The starting design was an antibody Fv, a heavy-chain and a light-chain variable domain, posed against a lysozyme inhibitor LprI family protein from Nostocales. Both the structures and the verdicts on binding were computed, the verdicts from how well each predicted interface scored; nothing was measured. Residues are numbered sequentially along each chain.

Target sequence: MNVCTQLSYQNADQKLNQVYQQLLPKLEKSRRQKLIFAQQAWIKFRDTSCEFEKSRYEQGSIVATVYLTCLEKTTKQRTQQLQEYLKPDP

Starting design: VH: EVQLVESGAEVKKPGSSVKVSCKASGGNFGNYAYSWVRQAPGQGLEWMGGIVPLDDKTNYAQKFQGRVTITADRSTSTVYMELSGLRSEDTAVYYCARSGDFFLFTHLDLWGRGTLVTVSS VL: QSVLTQPPSASGTPGQRVTISCSGSSSNIGSYGVYWYQQLPGTAPKLLIYRGIIRPSGVPDRFSGSKSGTSASLAISGLRSEDEADYYCATWDDSTSSTVFGGGTKLTVL

Folding the sequences together gives this model.
């Protein structure tokens, strides 16, 4: 398993948490609750989706690399989605 | 460096209540989720509930519904757990823990040292 | 009873590989990544594995996690005497909206 792949995911995870920390305080309470529910659903989607991706492989270090790459990719995509909410209105 | 420091050990009588505090250091307090987990002597870990301080959103394990109250004070970066109607079975070490997953209370990446609550007559 | 099932004990000799199982259901291990905690005698639990396979900084690479269906496993290769501890699996459970722990496994190093 590649230590660099784990670090790449951890960095993506940290960035997501930073964007989330910027966004949540800006929202009214009812909207914060809706975002929290959406993130909970997204965590389930991430975890089940990455299990699906990894199921193409049965054994070996490739399984961990595929899983971590999937976690990183989905996390970066979610970060981009949340960053759109931080943009000011045109 | 982030640390969690629980209040000191307590001895309580049956039927009373206990309120344990957990002070977080290192910033970003309100944006994390926090859990309370207890461990009776010789027993396993038992999740009691948790809170997201920014929203005051709480979740409680069914076993503790109606007896446990978890609150947060963002101005002091402190989470509290109050357990009422104490019984001898509530004798345990009570831990606070921080979740790395802000939305679920499972990624407990930072733990306090725990505080012993003893319930005896 | 614990929602997640672990063997109550496990043992091995130094240098061996030992595994600790954790069985759950579709509402927990089947839906979410699994977390492993190590508890040394007299200390607070410590996160050992998160999201099934990731080791926090400072955790030796001889610790590894895996998951299949509704079951998970912690493997410890190159067993050492300092690995003698209690090990707990945990995850989120949709049916109770709670964090659930296994009952714990006491690992003895002979």
């Amino acid at each position: 398993m590649n230590v660099c792949t784990q670090l790449s995911y951890q960095n993506a995870d940290q960035k997501l948490n930073q964007v989330y920390q910027q966004l949540l305080p800006k929202l009214e309470k009812s909207r914060r609750q809706k975002l929290i529910f959406a993130q909970q659903a997204w965590i389930k989607f991430r975890d089940t989706s990455c299990e699906f991706e990894k199921s193409r492989y049965e054994q070996g270090s490739i399984v961990a690399t595929v899983y971590l790459t999937c976690l990183e990719k989905t996390t970066k995509q979610r970060t981009q989605q949340l960053q759109e909410y931080l943009k000011p209105d045109p | 460096e982030v640390q969690l420091v629980e209040s000191g050990a307590e001895v309580k009588k049956p039927g009373s209540s206990v309120k344990v505090s957990c002070k977080a250091s290192g910033g970003n307090f309100g944006n994390y989720a926090y859990s309370w987990v207890r461990q009776a002597p010789g027993q396993g870990l038992e999740w009691m509930g948790g809170i997201v301080p920014l929203d005051d959103k709480t979740n409680y394990a069914q076993k503790f519904q109606g007896r446990v109250t978890i609150t947060a004070d963002r101005s002091t970066s402190t989470v509290y757990m109050e357990l009422s109607g104490l019984r001898s079975e509530d004798t345990a070490v009570y831990y606070c823990a921080r979740s790395g997953d802000f939305f679920l209370f499972t990624h407990l990446d930072l733990w306090g040292r725990g505080t012993l609550v003893t319930v005896s007559s | 009873q614990s929602v997640l099932t672990q063997p109550p004990s496990a043992s091995g000799t130094p240098g061996q590989r030992v595994t600790i199982s954790c069985s759950g259901s579709s509402s927990n291990i089947g839906s979410y990544g699994v977390y492993w905690y190590q508890q040394l005698p007299g200390t607070a639990p410590k996160l050992l594995i998160y999201r099934g396979i990731i080791r926090p900084s400072g955790v030796p690479d001889r610790f590894s996690g895996s998951k299949s269906g509704t079951s998970a496993s912690l493997a410890i290769s190159g067993l050492r005497s300092e690995d003698e501890a209690d090990y707990y699996c945990a995850t989120w459970d949709d049916s109770t909206s709670s964090t659930v722990f296994g009952g714990g496994t006491k690992l003895t190093v002979l």

The design sat across a helical surface of the target. On the heavy-chain side, Leu54 packed against the target's Leu24, Pro25 and Arg32, Asp55 formed a salt bridge with Arg32, and Phe102 and Phe103 lay over a patch that included Tyr20 and Ile43. On the light-chain side, Arg51 paired with the target's Asp13, Asp94 paired with Lys44, and Ile53 and Ile54 covered a greasy strip around Leu68. This was the first baseline, the design against which the next was compared.

## Design 1: light-chain Gly33Ala

Judged against the baseline, light-chain Gly33Ala was predicted to confer improved binding to the target. The contacts did not explain why: the backbone hydrogen bond from residue 33 to the target's Asp47 was there before and after. Alanine is less flexible than glycine, which may have helped hold the loop in place. Ala33 was carried forward.

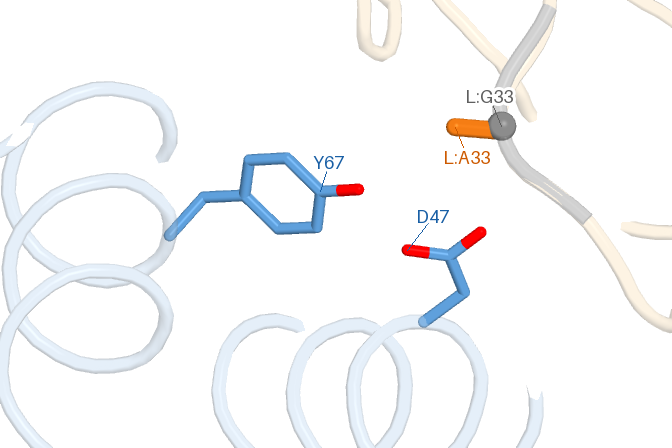
Light-chain Gly33Ala near the target's Asp47 and Tyr67, with the old side chain in gray, the new one in orange and the target's residues in blue. The close-ups each come from a single predicted structure, whose polar contacts are dashed; the description keeps to bonds found in a majority of the models.

## Design 2: heavy-chain Asn31Pro + Leu54Tyr, light-chain Gly52Asn

It would seem that this trio left predicted affinity for the target higher. Heavy-chain Pro31 still packed on the target's Gln21 but lost the hydrogen bond Asn31 had made, while neighboring Asn28 gained one to the same residue. Tyr54 kept Leu24 and Pro25 and added Arg32. Light-chain Gly52 had made no steady contact; Asn52 hydrogen-bonded to Glu51 and Tyr67. The new polar contacts probably helped, though the three substitutions were not separated. All three joined the baseline.

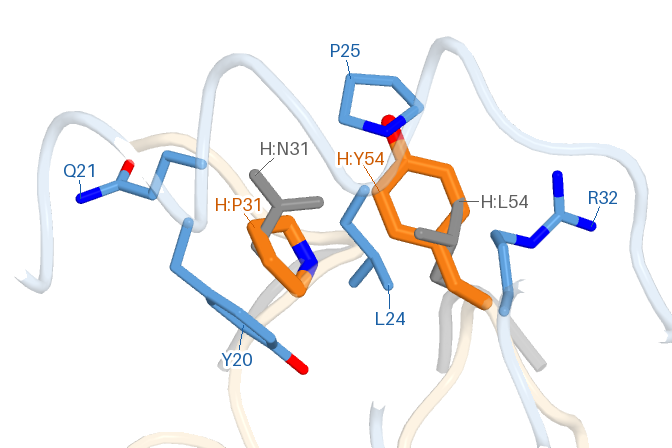
Heavy-chain Leu54Tyr and Asn31Pro beside the target's Tyr20, Gln21, Leu24, Pro25 and Arg32.

## Design 3: heavy-chain Tyr54His + Phe102Ser, light-chain Ser31Gln

Against the baseline, this combination likely lost on binding, and the predicted drop was large. Heavy-chain His54 kept Leu24 but gave up its packing on the target's Pro25 and Arg32. Ser102 touched only Tyr20, where Phe102 had also covered Asn17 and Gln21. Light-chain Gln31 gained a hydrogen bond to Lys44, evidently not enough to compensate. Less buried surface is a plausible cause, but the blame cannot be divided. The baseline stood.

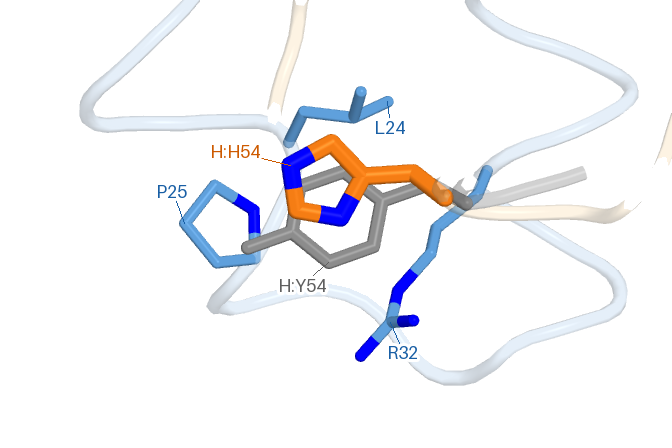
Heavy-chain Tyr54His beside the target's Leu24, Pro25 and Arg32.

## Design 4: heavy-chain Lys57Leu + Phe103Tyr

The Lys57Leu + Phe103Tyr variant was predicted to bind the target better. Leu57 packed on the target's Ile36 as well as Phe37, which Lys57 had already touched. Tyr103 kept the packing of Phe103 on Tyr20, Gln39 and Ile43 and added a hydrogen bond to Gln39. A greasy side chain plausibly suits the Ile36 and Phe37 patch better than a charged one, although the pair was tested together. Both substitutions were carried forward.

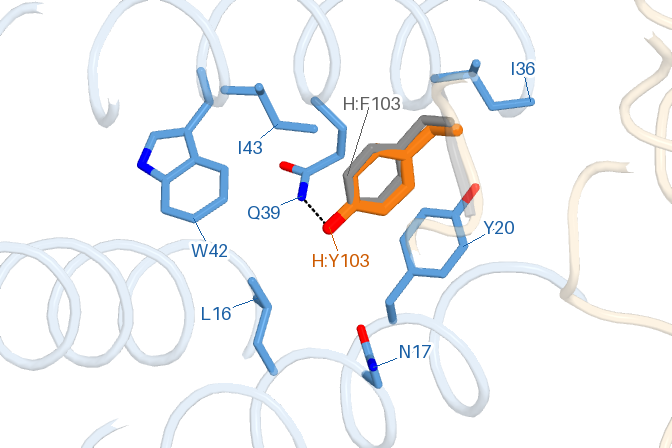
Heavy-chain Phe103Tyr among the target's Leu16, Asn17, Tyr20, Ile36, Gln39, Trp42 and Ile43.

## Design 5: heavy-chain Phe102His

The effect of Phe102His on predicted binding, judged against the baseline, was neutral. His102 packed on the same three target residues as Phe102, namely Asn17, Tyr20 and Gln21, and added a hydrogen bond to Gln21. Nearby, however, Asp55 lost its salt bridge with Arg32 and its hydrogen bond to Gln33. Those gains and losses may have cancelled. The baseline was unchanged.

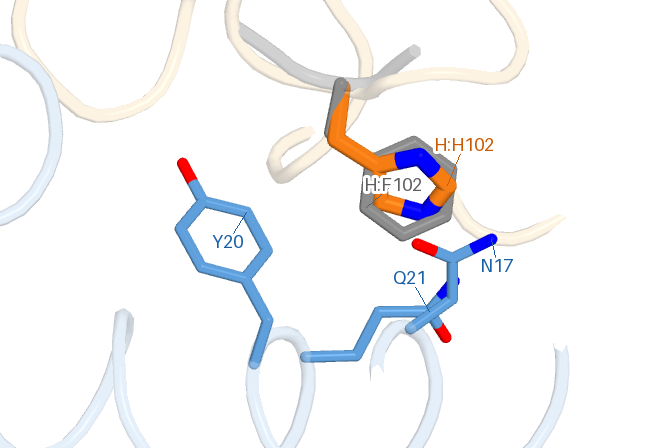
Heavy-chain Phe102His against the target's Asn17, Tyr20 and Gln21.

## Design 6: heavy-chain Tyr103Gln, light-chain Arg55Gly

Judged against the baseline, this pair was predicted to confer no change in binding to the target. Heavy-chain Gln103 lost the packing on Ile43 and the side-chain hydrogen bond to Gln39, but it touched Ile36 and kept its backbone hydrogen bond to Gln40. Light-chain Arg55 had made only slight contact with the target, so trimming it to glycine probably cost little. The baseline was kept.

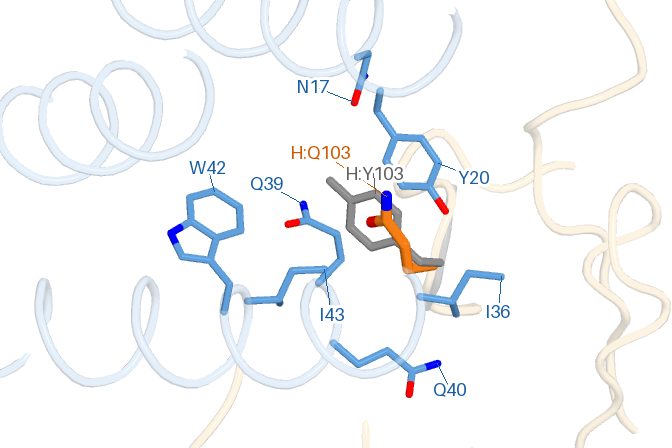
Heavy-chain Tyr103Gln among the target's Asn17, Tyr20, Ile36, Gln39, Gln40, Trp42 and Ile43.

## Design 7: heavy-chain Tyr54Phe, light-chain Tyr32Lys + Asn52Gly

It would seem that this trio left predicted affinity for the target far lower. Heavy-chain Phe54 packed on the same target residues as Tyr54. The light chain changed more: Lys32 lost nearly all contact with Ile43 and Lys44, Gly52 lost the hydrogen bonds to Glu51 and Tyr67, and Arg51 swapped its salt bridge with Asp13 for one with Asp47. A lysine facing the target's Lys44 would be expected to suffer charge repulsion, but the substitutions were not isolated. The baseline stayed.

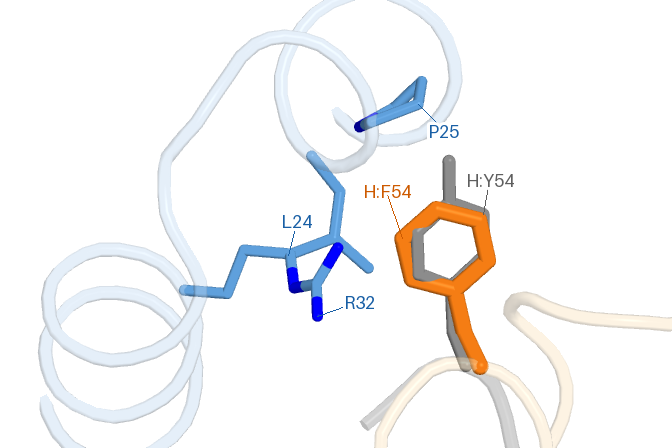
Heavy-chain Tyr54Phe beside the target's Leu24, Pro25 and Arg32.

## Design 8: heavy-chain Tyr103Gln, light-chain Ala33His

Against the baseline, this pair likely lost on binding, by a wide predicted margin. The model did not settle on a trustworthy placement, so no contacts could be read for either residue. Tyr103Gln had already been tolerated alongside another substitution, which turns suspicion toward light-chain Ala33His. Histidine is much bulkier than alanine and may not fit beside Asp47. The baseline remained in place.

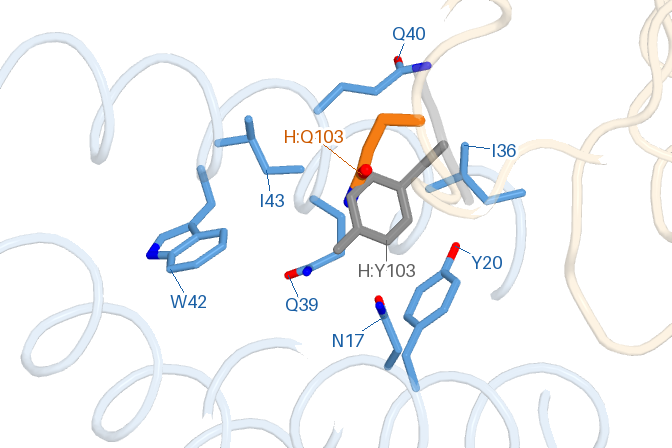
Heavy-chain Tyr103Gln among the target's Asn17, Tyr20, Ile36, Gln39, Gln40, Trp42 and Ile43.

## Design 9: heavy-chain Val52Ile + Phe102Ala + His107Leu

This triple variant was predicted to bind the target about as well as the baseline. Ile52 packed on the target's Ile36, which Val52 had only grazed. Ala102 kept Tyr20 but lost Asn17 and Gln21, and residue 107 had no steady contact in either form. The extra greasy contact at 52 may have offset the trimming at 102. The baseline did not move.

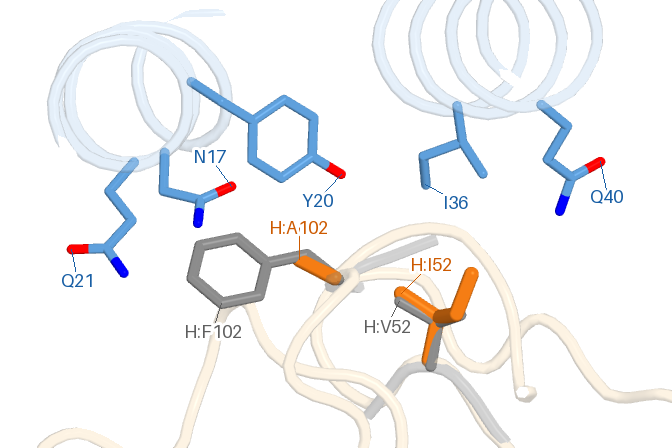
Heavy-chain Phe102Ala and Val52Ile near the target's Asn17, Tyr20, Gln21, Ile36 and Gln40.

## Design 10: heavy-chain Asp55Tyr + Phe102His, light-chain Tyr32Trp

The effect of this trio on binding, judged against the baseline, was predicted to be a large reduction. Heavy-chain Tyr55 packed on the target's Leu24, Arg32 and Ile36 but could not replace the salt bridge of Asp55 with Arg32, and its hydrogen bond to Gln33 went too. Light-chain Trp32 kept Lys44 and lost Ile43. Phe102His had been neutral alone, so the loss more likely came from the other two, perhaps from the missing negative charge at 55. The baseline held.

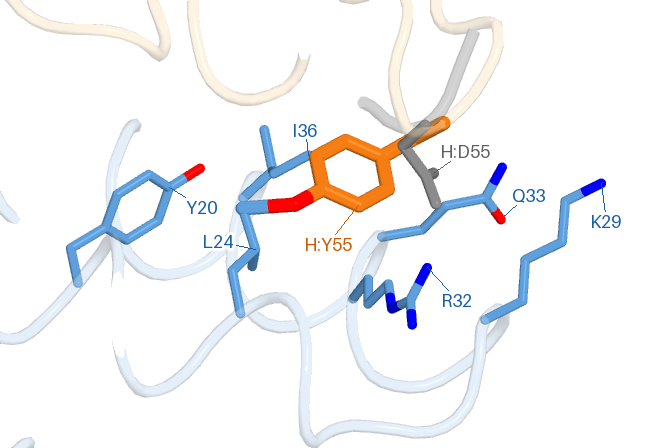
Heavy-chain Asp55Tyr among the target's Tyr20, Leu24, Lys29, Arg32, Gln33 and Ile36.

## Design 11: heavy-chain Pro31Asp + Phe102Ala + Leu104Ser

Judged against the baseline, this trio was predicted to confer no change in binding. Asp31 still packed on the target's Gln21, but Ala102 reached only Tyr20, Ser104 had little left of the packing on Ile43, and Asn28 lost its hydrogen bond to Gln21. On contacts alone a drop might have been expected, and nothing in them explains the tie. The baseline was retained.

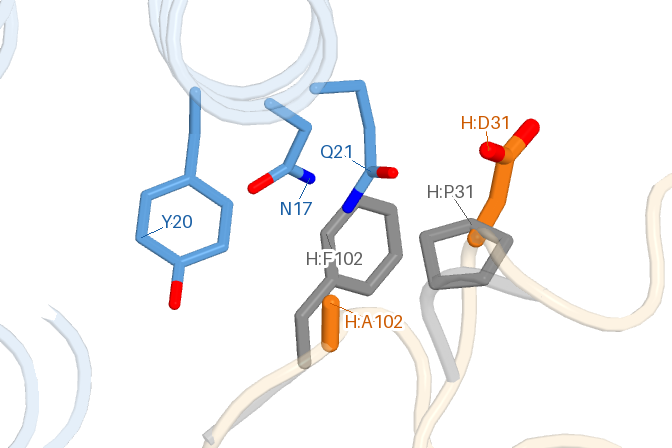
Heavy-chain Phe102Ala and Pro31Asp beside the target's Asn17, Tyr20 and Gln21.

## Design 12: heavy-chain Gly100Tyr

It would seem that Gly100Tyr left predicted affinity for the target where it was. Gly100 had made only passing contact with Asn17; Tyr100 packed on Asp13 and Asn17 and hydrogen-bonded to Asn17. Elsewhere, Asn28 lost its hydrogen bond to Gln21, Asp55 lost the one to Gln33, and Tyr54 came away from Pro25. The new contacts were probably paid for by those losses. The baseline was unaltered.

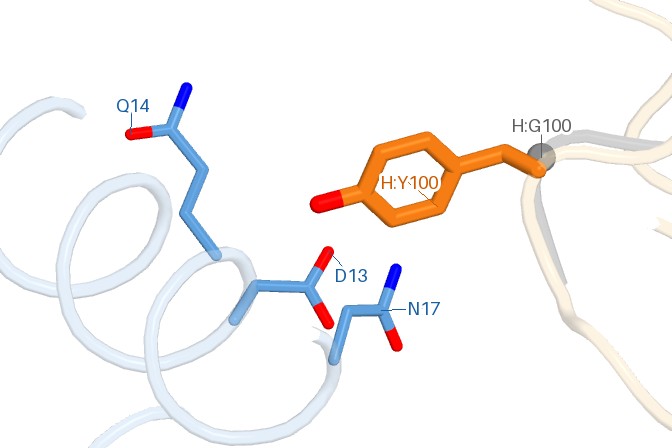
Heavy-chain Gly100Tyr near the target's Asp13, Gln14 and Asn17.

## Design 13: heavy-chain Phe102Leu

Against the baseline, Phe102Leu likely tied on binding, according to the prediction. Leu102 packed on the same Asn17, Tyr20 and Gln21 as Phe102 had, and neighboring Leu104 additionally touched Gln40. One greasy side chain replaced another, so a similar result is unsurprising. The baseline carried on.

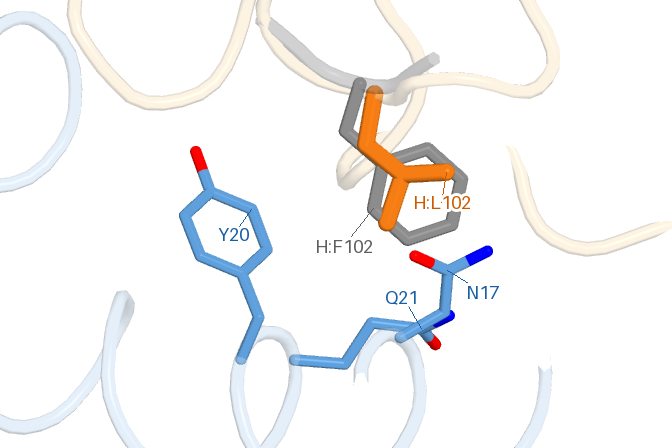
Heavy-chain Phe102Leu against the target's Asn17, Tyr20 and Gln21.

## Design 14: heavy-chain Asp55Glu, light-chain Tyr32Ile + Ile54Ser

This triple variant was predicted to bind the target far worse. Heavy-chain Glu55 kept the negative charge but lost the salt bridge with Arg32 and the packing on Lys29 and Ile36. Light-chain Ile32 lost Ile43, and Ser54 retained only traces of the packing on Gln6, Tyr9 and Leu68. Serine is small and polar, a likely poor match for that greasy strip, though no single substitution can be blamed. The baseline was not replaced.

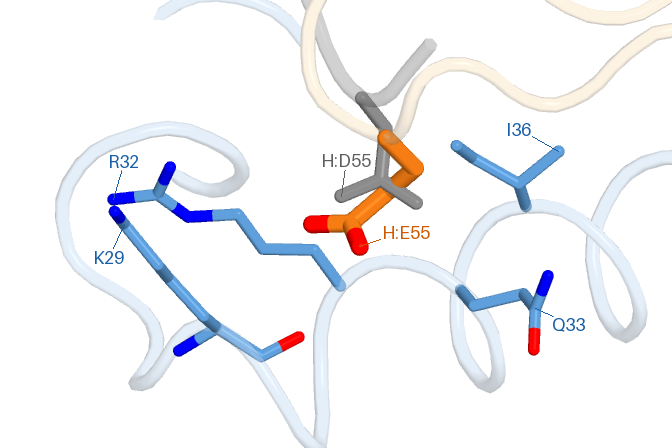
Heavy-chain Asp55Glu among the target's Lys29, Arg32, Gln33 and Ile36.

## Design 15: light-chain Tyr32Phe + Arg51Gly + Ile54Tyr

The effect of this light-chain trio, judged against the baseline, was predicted to be a large reduction. The model gave no reliable placement for the three new residues, so their contacts are unknown. In the baseline, Arg51 had formed a salt bridge with the target's Asp13 and a hydrogen bond to Tyr9. Glycine has no side chain to make either, a likely contributor to the loss. The baseline persisted.

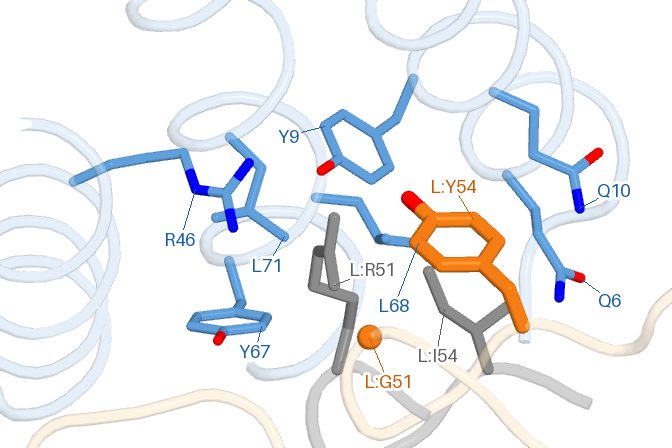
Light-chain Ile54Tyr and Arg51Gly near the target's Gln6, Tyr9, Gln10, Arg46, Tyr67, Leu68 and Leu71.

## Design 16: heavy-chain Asp55Ser, light-chain Asn52Trp

Judged against the baseline, this pair was predicted to confer diminished binding to the target. Heavy-chain Ser55 made a backbone hydrogen bond to Gln33 but lost the salt bridge with Arg32. Light-chain Trp52 packed on Lys54 and Tyr67 but lost the hydrogen bond to Glu51, and nearby Arg51 lost its salt bridge with Asp13. Fewer charge pairs may account for the result, with the two substitutions' shares unknown. The baseline was kept.

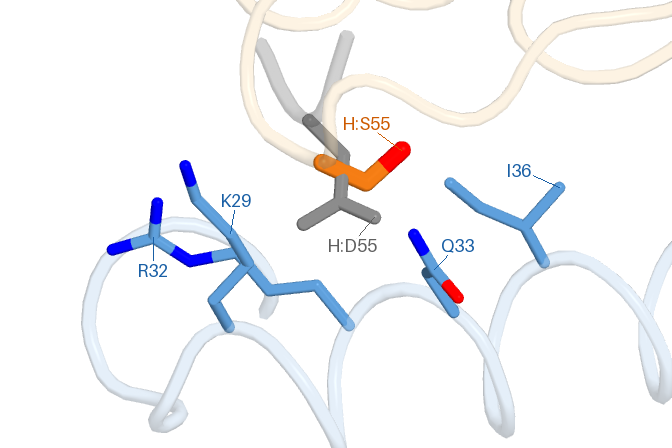
Heavy-chain Asp55Ser among the target's Lys29, Arg32, Gln33 and Ile36.

## The best design and what this target wants

The best design overall was the one reached at design 4, predicted to bind far better than the start. It carried heavy-chain Asn31Pro, Leu54Tyr, Lys57Leu and Phe103Tyr, and light-chain Gly33Ala and Gly52Asn.

Final design: VH: EVQLVESGAEVKKPGSSVKVSCKASGGNFGPYAYSWVRQAPGQGLEWMGGIVPYDDLTNYAQKFQGRVTITADRSTSTVYMELSGLRSEDTAVYYCARSGDFYLFTHLDLWGRGTLVTVSS VL: QSVLTQPPSASGTPGQRVTISCSGSSSNIGSYAVYWYQQLPGTAPKLLIYRNIIRPSGVPDRFSGSKSGTSASLAISGLRSEDEADYYCATWDDSTSSTVFGGGTKLTVL

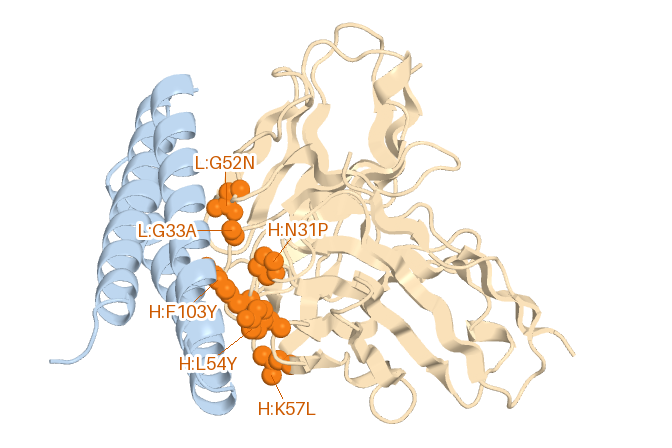
The whole final complex, target in pale blue and binder in pale orange, with the side chains that differ from the start as orange spheres.

On the heavy chain, the predictions favored aspartate at 55, facing the target's Arg32 and Gln33: tyrosine, glutamate and serine all appeared in losing designs, though always with other changes. They also favored tyrosine at 54 and a greasy residue at 57, over Ile36 and Phe37. Position 102 was forgiving, since histidine and leucine each tied alone; position 103 also seemed to tolerate glutamine.

On the light chain, they favored a small residue at 33, arginine at 51 for Asp13, asparagine at 52 for Glu51 and Tyr67, and isoleucine at 54 for the strip around Leu68. Tyrosine at 32 looked worth keeping, because all four replacements fell in designs predicted to be far worse, again never alone. What to avoid, on this evidence, is removing the charges that meet Arg32 and Asp13, placing a positive charge near Lys44, or putting bulk at light-chain 33.